Q: What surface of the target, an ankyrin repeat protein from Quercus lobata, does the binder cover? Here are the starting sequences.

Target: MKADVFGWTPPHYAAYFGNFEVVRLFSENNNISLAYERDIQGMSALHNSAMEGHCDVMSAIIEKFPYTCELLDNRGRTALHLAAESGRTKAVKILLSSLAFQDLINEQENDEGNTAMHLDAIKRR

Binder: MEDRVENWKEALKLVKAHKEKYERKYRDAMRLLKKMGDDEEGKKERERLKKRHEKIMKRFDKVIETLEELIREAQ

Folding the sequences together gives this model.
């Protein structure tokens, strides 16, 4: 068991305080469940880092676990929402770039059939 | 205090600009998919893209609404 009474795990604390080296270690160890763990308010480590404006921490989490950008807290807010609400403009820029990039690139990358290859096959008609 | 309002205004400008950029990309992708035909595979791809677009627009709109409210209340 790694969460305290607020539901905070070590990644939550590291992200809140901006401890890039600790966050990088969790990312390097591919600890997926720690990246997606939610506190009692539904917040992930990415939410914490975005709210506090720790851009290096945010970037490390997003690079390894890009789908954390889609996580919602208990009030339906993404990390982008919290960064914007907290006035963290540089964090907003990072998150906006990641959302747009993820959506477009994921549709071009395959899981079983490359989407770009499928579009090329259709275009040959 | 004024710095916070200026930060919210800058974030609002950035989010709105990104929303418009994403909408242009969406229109271009839909145009390309329509040229590829109306078979069942083409229809599935357009519907998937449409659902993704609706999800992203909702996220942009929610952030915009929050920022506009914060700016308004801090007058």
């Amino acid at each position: 068991m790694k969460a305290d009474v607020f539901g905070w795990t070590p990644p939550h604390y590291a992200a809140y305080f901006g401890n890039f080296e600790v966050v990088r270690l969790f990312s390097e160890n591919n600890n997926i469940s720690l990246a997606y763990e939610r506190d009692i308010q539904g917040m992930s480590a990415l939410h914490n880092s975005a709210m506090e404006g720790h851009c290096d921490v945010m970037s490390a989490i997003i690079e390894k676990f890009p789908y954390t950008c889609e996580l919602l807290d208990n009030r339906g807010r993404t990390a982008l929402h919290l960064a914007a609400e907290s006035g963290r403009t540089k964090a907003v820029k990072i998150l906006l770039s990641s959302l747009a990039f993820q959506d477009l690139i994921n549709e071009q990358e395959n899981d079983e059939g490359n989407t770009a290859m499928h579009l090329d096959a259709i275009k040959r008609r | 205090m004024e710095d916070r309002v200026e930060n919210w205004k800058e974030a609002l400008k950035l989010v709105k600009a990104h929303k418009e950029k994403y909408e242009r990309k969406y229109r271009d992708a839909m145009r390309l998919l329509k040229k590829m035909g109306d078979d069942e595979e083409g229809k599935k791809e357009r519907e998937r893209l449409k659902k993704r677009h609706e999800k992203i627009m909702k996220r942009f709109d929610k952030v915009i609404e929050t920022l506009e409210e914060l700016i308004r209340e801090a007058q």

A: The 75-residue minibinder lays two helices across a mostly helical face. Helix 1 runs past the target's G87, T89, K93 and L96, while helix 2 covers its L80, H81, A84 and E85 and reaches the acidic E70. All structures and binding outcomes here are predicted from modeled complexes, not measured.

Q: What happens with I56Y and V63L in helix 2?

A: The variant scores far below the starting design. I56 has no lasting contact, while V63 rests against the target's L80 and H81. Larger side chains may crowd this face, but the variant cannot be placed reliably, and neither change can be singled out.

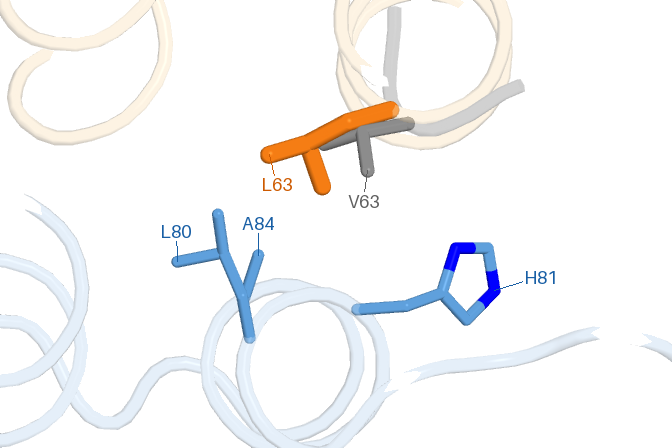
V63L near the target's L80, H81 and A84, with the old side chain gray, the new one orange and target residues blue. Only one of the repeated predictions is pictured each time, with dashes for its possible hydrogen bonds; a bond that most other predictions lack is treated as absent in the text.

Q: And K35R, in helix 1?

A: It ranks lower than the start. K35 has no regular partner on the target, and the variant's placement is uncertain. The contacts don't explain why this charge-preserving swap costs anything.

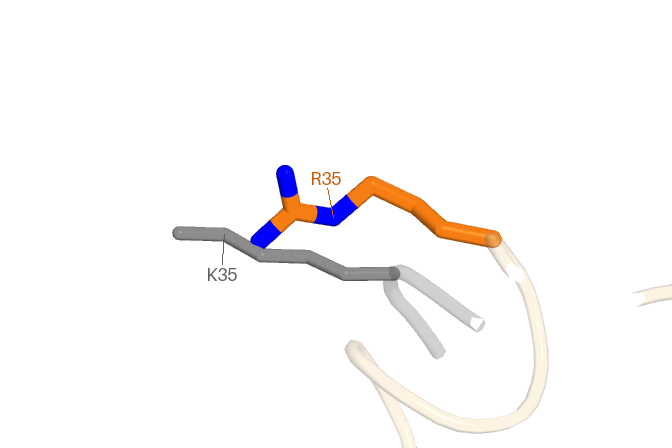
K35R, with no target residue close enough to be drawn.

Q: What about A29R, on the same helix?

A: This ranks far higher and becomes the working design. Alanine has no steady hold on the target, whereas arginine lies against its E107 and forms a salt bridge. A long, positive side chain probably brings this acidic patch within reach.

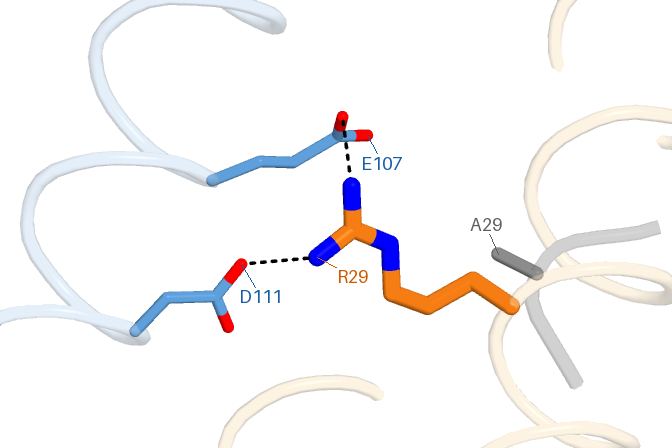
A29R with the target's E107 and D111.

Q: How do A11I and F60L fare together?

A: They score above the working design, and both are carried forward. In helix 1, A11 only grazes the target's A84 and V92; isoleucine nestles against both, plus G87 and T89. In helix 2, leucine keeps phenylalanine's contact with the target's L99, and the binder's R52 now meets E107. The fuller nonpolar packing at 11 is a plausible cause, though the changes are not separated.

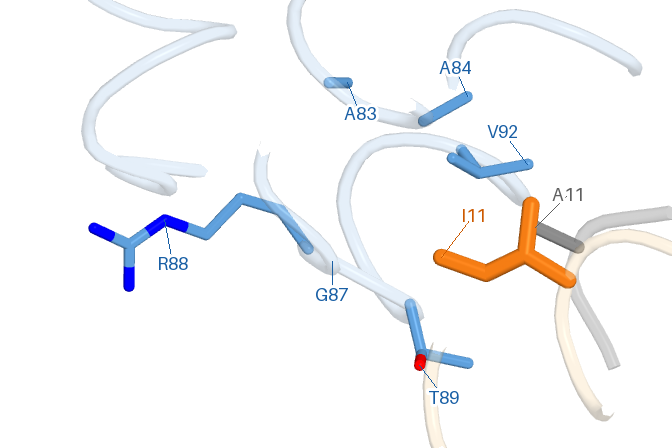
A11I among the target's A84, G87, T89 and V92.

Q: Suppose I11M, K55F and L60F come together.

A: That variant falls far below the working design. Methionine keeps isoleucine's neighbors, F55 trades a salt bridge with the target's E70 for packing against E70 and L72, and F60 meets L96 instead of L99. The binder's N7 gains a hydrogen bond to T89 but loses packing with G87, W8 loses its bond to the E85 backbone, and E10 leaves T89. Helix 1 may be seated less well.

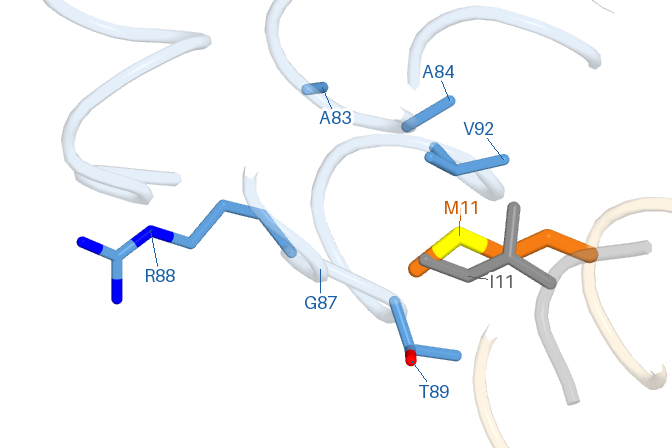
I11M beside the target's A84, G87, T89 and V92.

Q: What does V63E do?

A: It ranks far lower. Valine's contact with the target's L80 and H81 gives way to a complex too uncertain to read. Burying a charge there is probably costly, and since the variant containing V63L also drops, size may matter too.

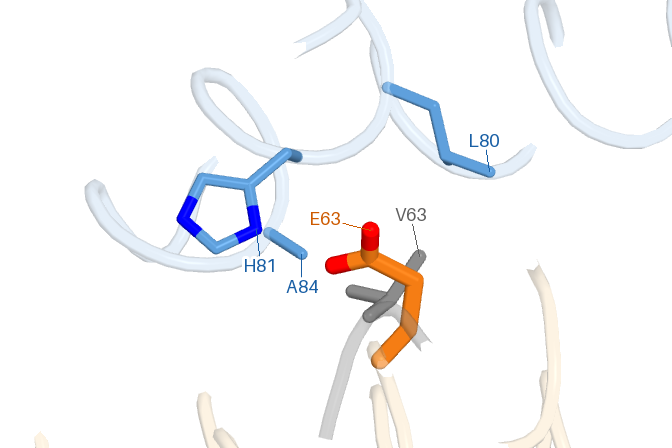
V63E near the target's L80, H81 and A84.

Q: And L49N with K55F, both in helix 2?

A: The score is about level, so the working design stays. L49's faint touch on the target's D103 disappears, and F55 again swaps the E70 salt bridge for packing. The binder's R59 takes up a hydrogen bond to the G76 backbone as K62 loses one, and R52 leaves E107. Apparently the bridge from 55 is replaceable, and K55F alone is unlikely to explain the earlier drop.

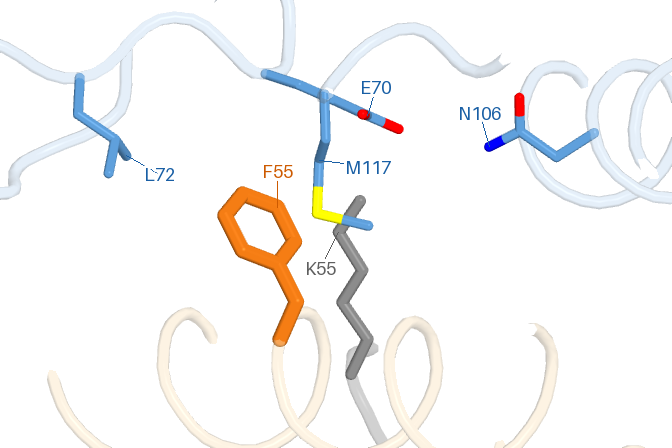
K55F with the target's E70 and L72.

Q: How about L14V, L60I and K62N?

A: Together they rank lower. Valine retains leucine's contact with the target's K93, but I60 loses L99. N62 gives up lysine's hydrogen bond to the G76 backbone and only skims H81, while the binder's T66 slips off E85. Thinner packing may be responsible, with no one change isolated.

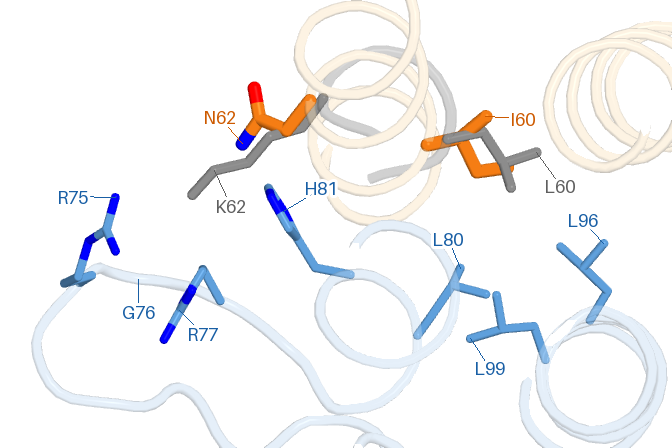
K62N and L60I with the target's G76, H81, L96 and L99.

Q: What comes of L67F, in helix 2?

A: It scores far below the working design. Leucine sits against the target's A84, and with phenylalanine no dependable arrangement emerges. The rigid ring is probably too bulky for that space.

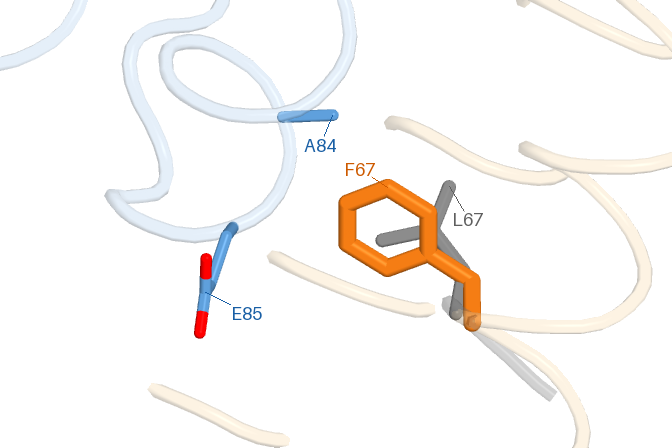
L67F beside the target's A84 and E85.

Q: What about K62S alone?

A: The ranking is essentially unchanged, and lysine stays. It bonds to the target's G76 backbone and leans on H81, whereas serine hydrogen-bonds directly to H81. One polar contact seems able to stand in for another.

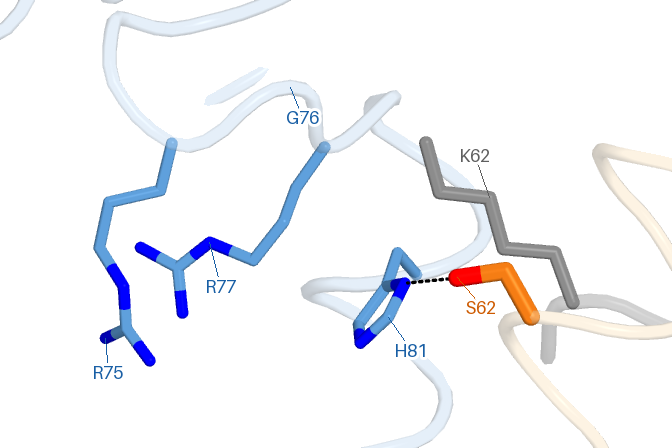
K62S with the target's G76 and H81.

Q: And the charge reversal E45K, in helix 2?

A: It ranks higher and joins the working design. Neither side chain holds a steady contact, and the binder's R52 loses its packing with the target's E107, so contacts don't explain the gain. A positive charge may suit the nearby acidic surface, including E112, better than a negative one.

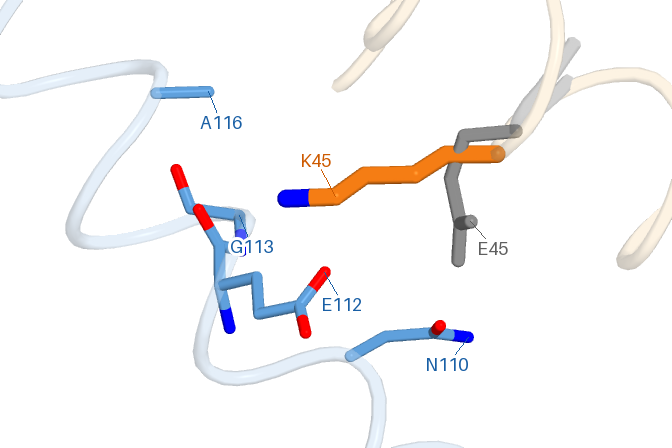
E45K near the target's N110 and E112, with the old binder laid onto the new pose.

Q: What do L32F, K45R and L67F give?

A: A score far below the working design's. L32, in helix 1, and K45 have no firm target partners, L67 contacts A84, and the variant's position is unresolved. L67F causes a similar drop alone, so it may suffice here, leaving the other changes hard to judge.

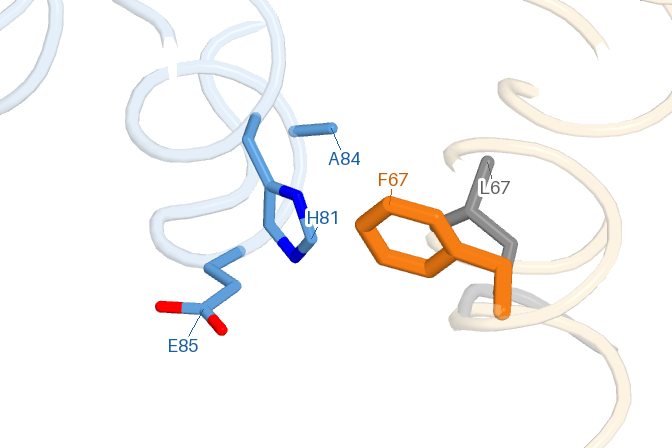
L67F near the target's H81, A84 and E85.

Q: How does the combination R4L, Y22R and K62S do?

A: It scores above the working design, and all three are kept. In helix 1, position 4 stays marginal, near the target's S86, while R22 replaces tyrosine's hydrogen bond and packing at D103 with a salt bridge. S62 loses lysine's bonds to the R75 and G76 backbone and only brushes H81. The binder's R29 gains a bridge to D111 and K45 meets N110, though R59 loses a backbone bond to E70 and T66 leaves E85. Since K62S is neutral earlier, the new charge pairing is a likely, but not isolated, explanation.

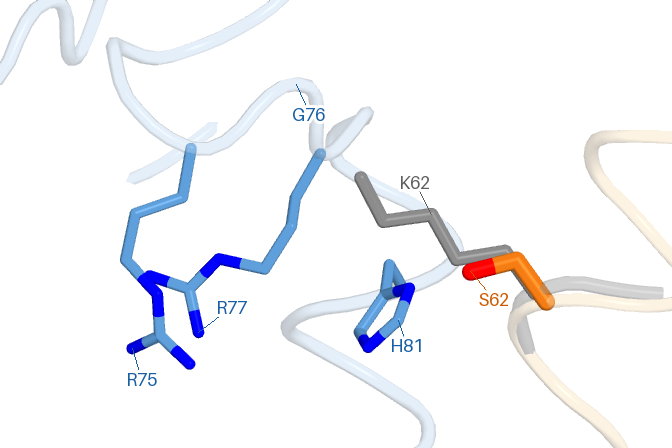
K62S with the target's R75, G76 and H81.

Q: What about S62E?

A: It ranks about the same and is not adopted. Like serine, glutamate only skims the target's H81, also grazing G76. The binder's R48 and R59 gain packing with N110 and L72, while the R29 bridge to D111, K45's contact with N110 and I56's with L99 lapse. These shifts may offset one another.

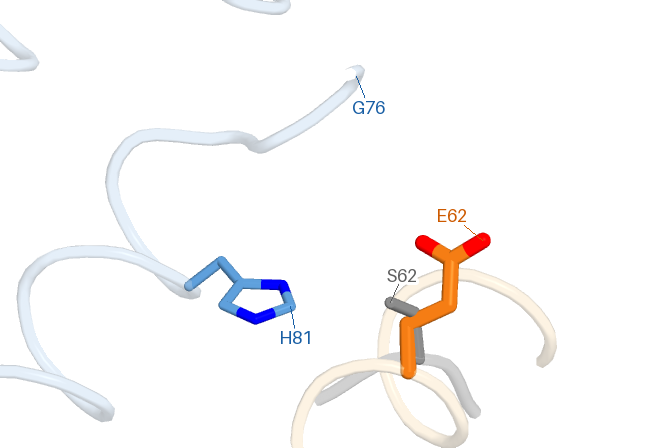
S62E beside the target's G76 and H81.

Q: And L4H?

A: The score hardly moves, so leucine remains. Leucine lightly touches the target's S86 and G87, histidine only S86, and the binder's T66 returns to E85. Position 4 seems too peripheral to matter much.

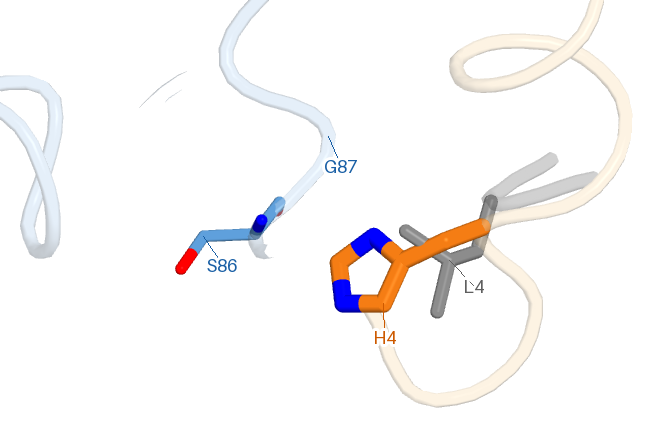
L4H near the target's S86 and G87.

Q: What happens with E10A and S62A?

A: The variant ties, roughly, with the working design, which stands. Alanine at 10, in helix 1, gives up contact with the target's T89, alanine at 62 keeps a faint touch on H81, and the binder's T66 meets E85. Neither original side chain appears essential.

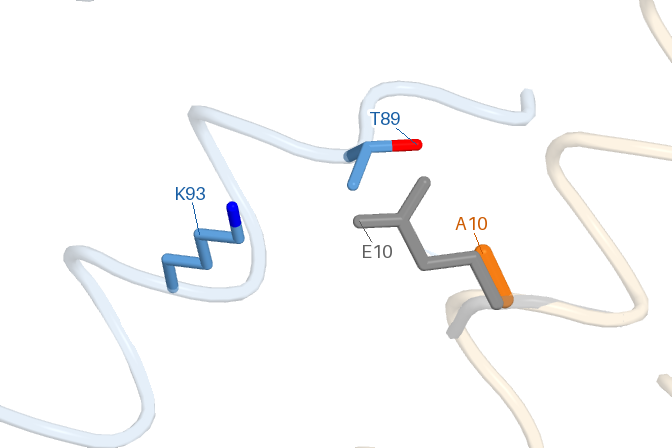
E10A with the target's T89 and K93.

Q: How do S62K and L67I compare?

A: They rank about level and are not kept. Lysine restores fuller contact with the target's H81, and isoleucine sits against A84 as leucine does. The binder's W8 gains a bond to the A84 backbone, and T66 meets E85. Position 67 seems to accept an aliphatic side chain of leucine's size.

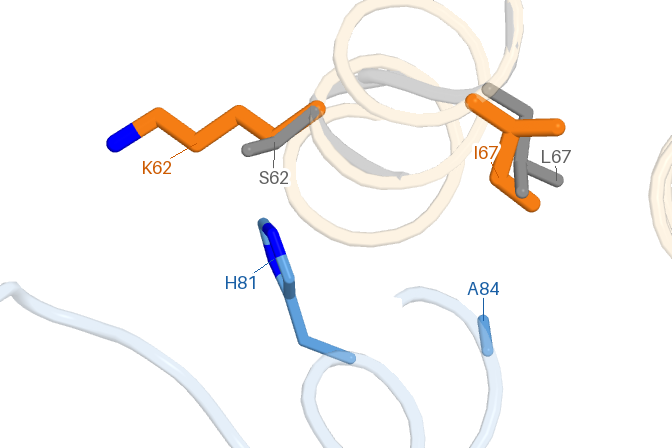
S62K and L67I with the target's H81 and A84.

Q: And L4M with R48Y?

A: There is no clear change in rank. Methionine settles more fully against the target's S86. In helix 2, tyrosine exchanges arginine's hydrogen bond to N110 for packing with A116 and L119. However, the binder's R52 comes near the like-charged K123, and R59 loses its E70 salt bridge, perhaps canceling any benefit. Neither change is kept.

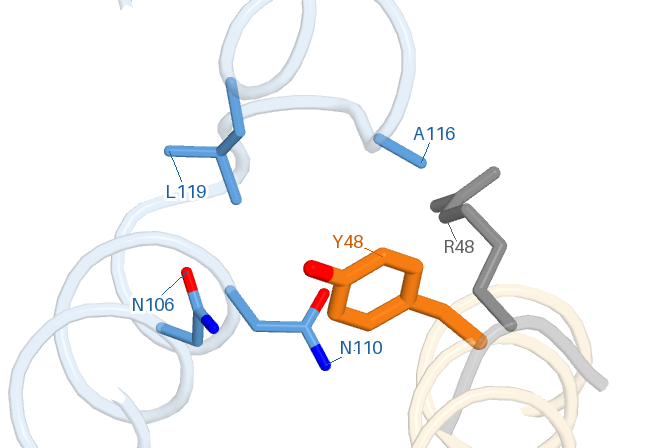
R48Y with the target's N110, A116 and L119.

Q: Which design is best overall?

A: The one carrying R4L, A11I, Y22R, A29R, E45K, F60L and K62S. It ranks far higher than the start, with a confidently predicted interface.

Final binder: MEDLVENWKEILKLVKAHKEKRERKYRDRMRLLKKMGDDEEGKKKRERLKKRHEKIMKRLDSVIETLEELIREAQ

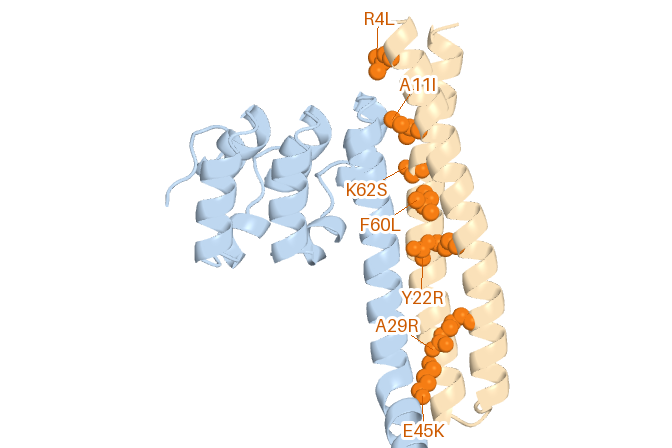
The whole final complex, with the target pale blue, the binder pale orange and side chains that differ from the start as orange spheres.

Q: So what does this target want from a binder?

A: The predictions favor positive side chains facing its acidic patch. Arginine at binder position 29, reaching the target's E107 and D111, is the clearest case, and lysine outranks glutamate at 45. R22 and R52 pair with the target's D103, and K55 and R59 with E70, though the bridge from 55 seems replaceable.

They also favor snug aliphatic packing: isoleucine at binder position 11 against the target's A84 and V92, valine at 63 against H81, and leucine or isoleucine at 67 against A84. Leucine at 60 is the cautious choice, as both variants replacing it rank lower, albeit with other changes. The binder's N7, W8 and T66 add hydrogen bonds to the target's G87, E85 and H81, while positions 4, 10 and 62 look fairly tolerant.

The predictions argue most strongly against glutamate at 63 and phenylalanine at 67, which suggests keeping buried charge and extra bulk away from the target's H81 and A84.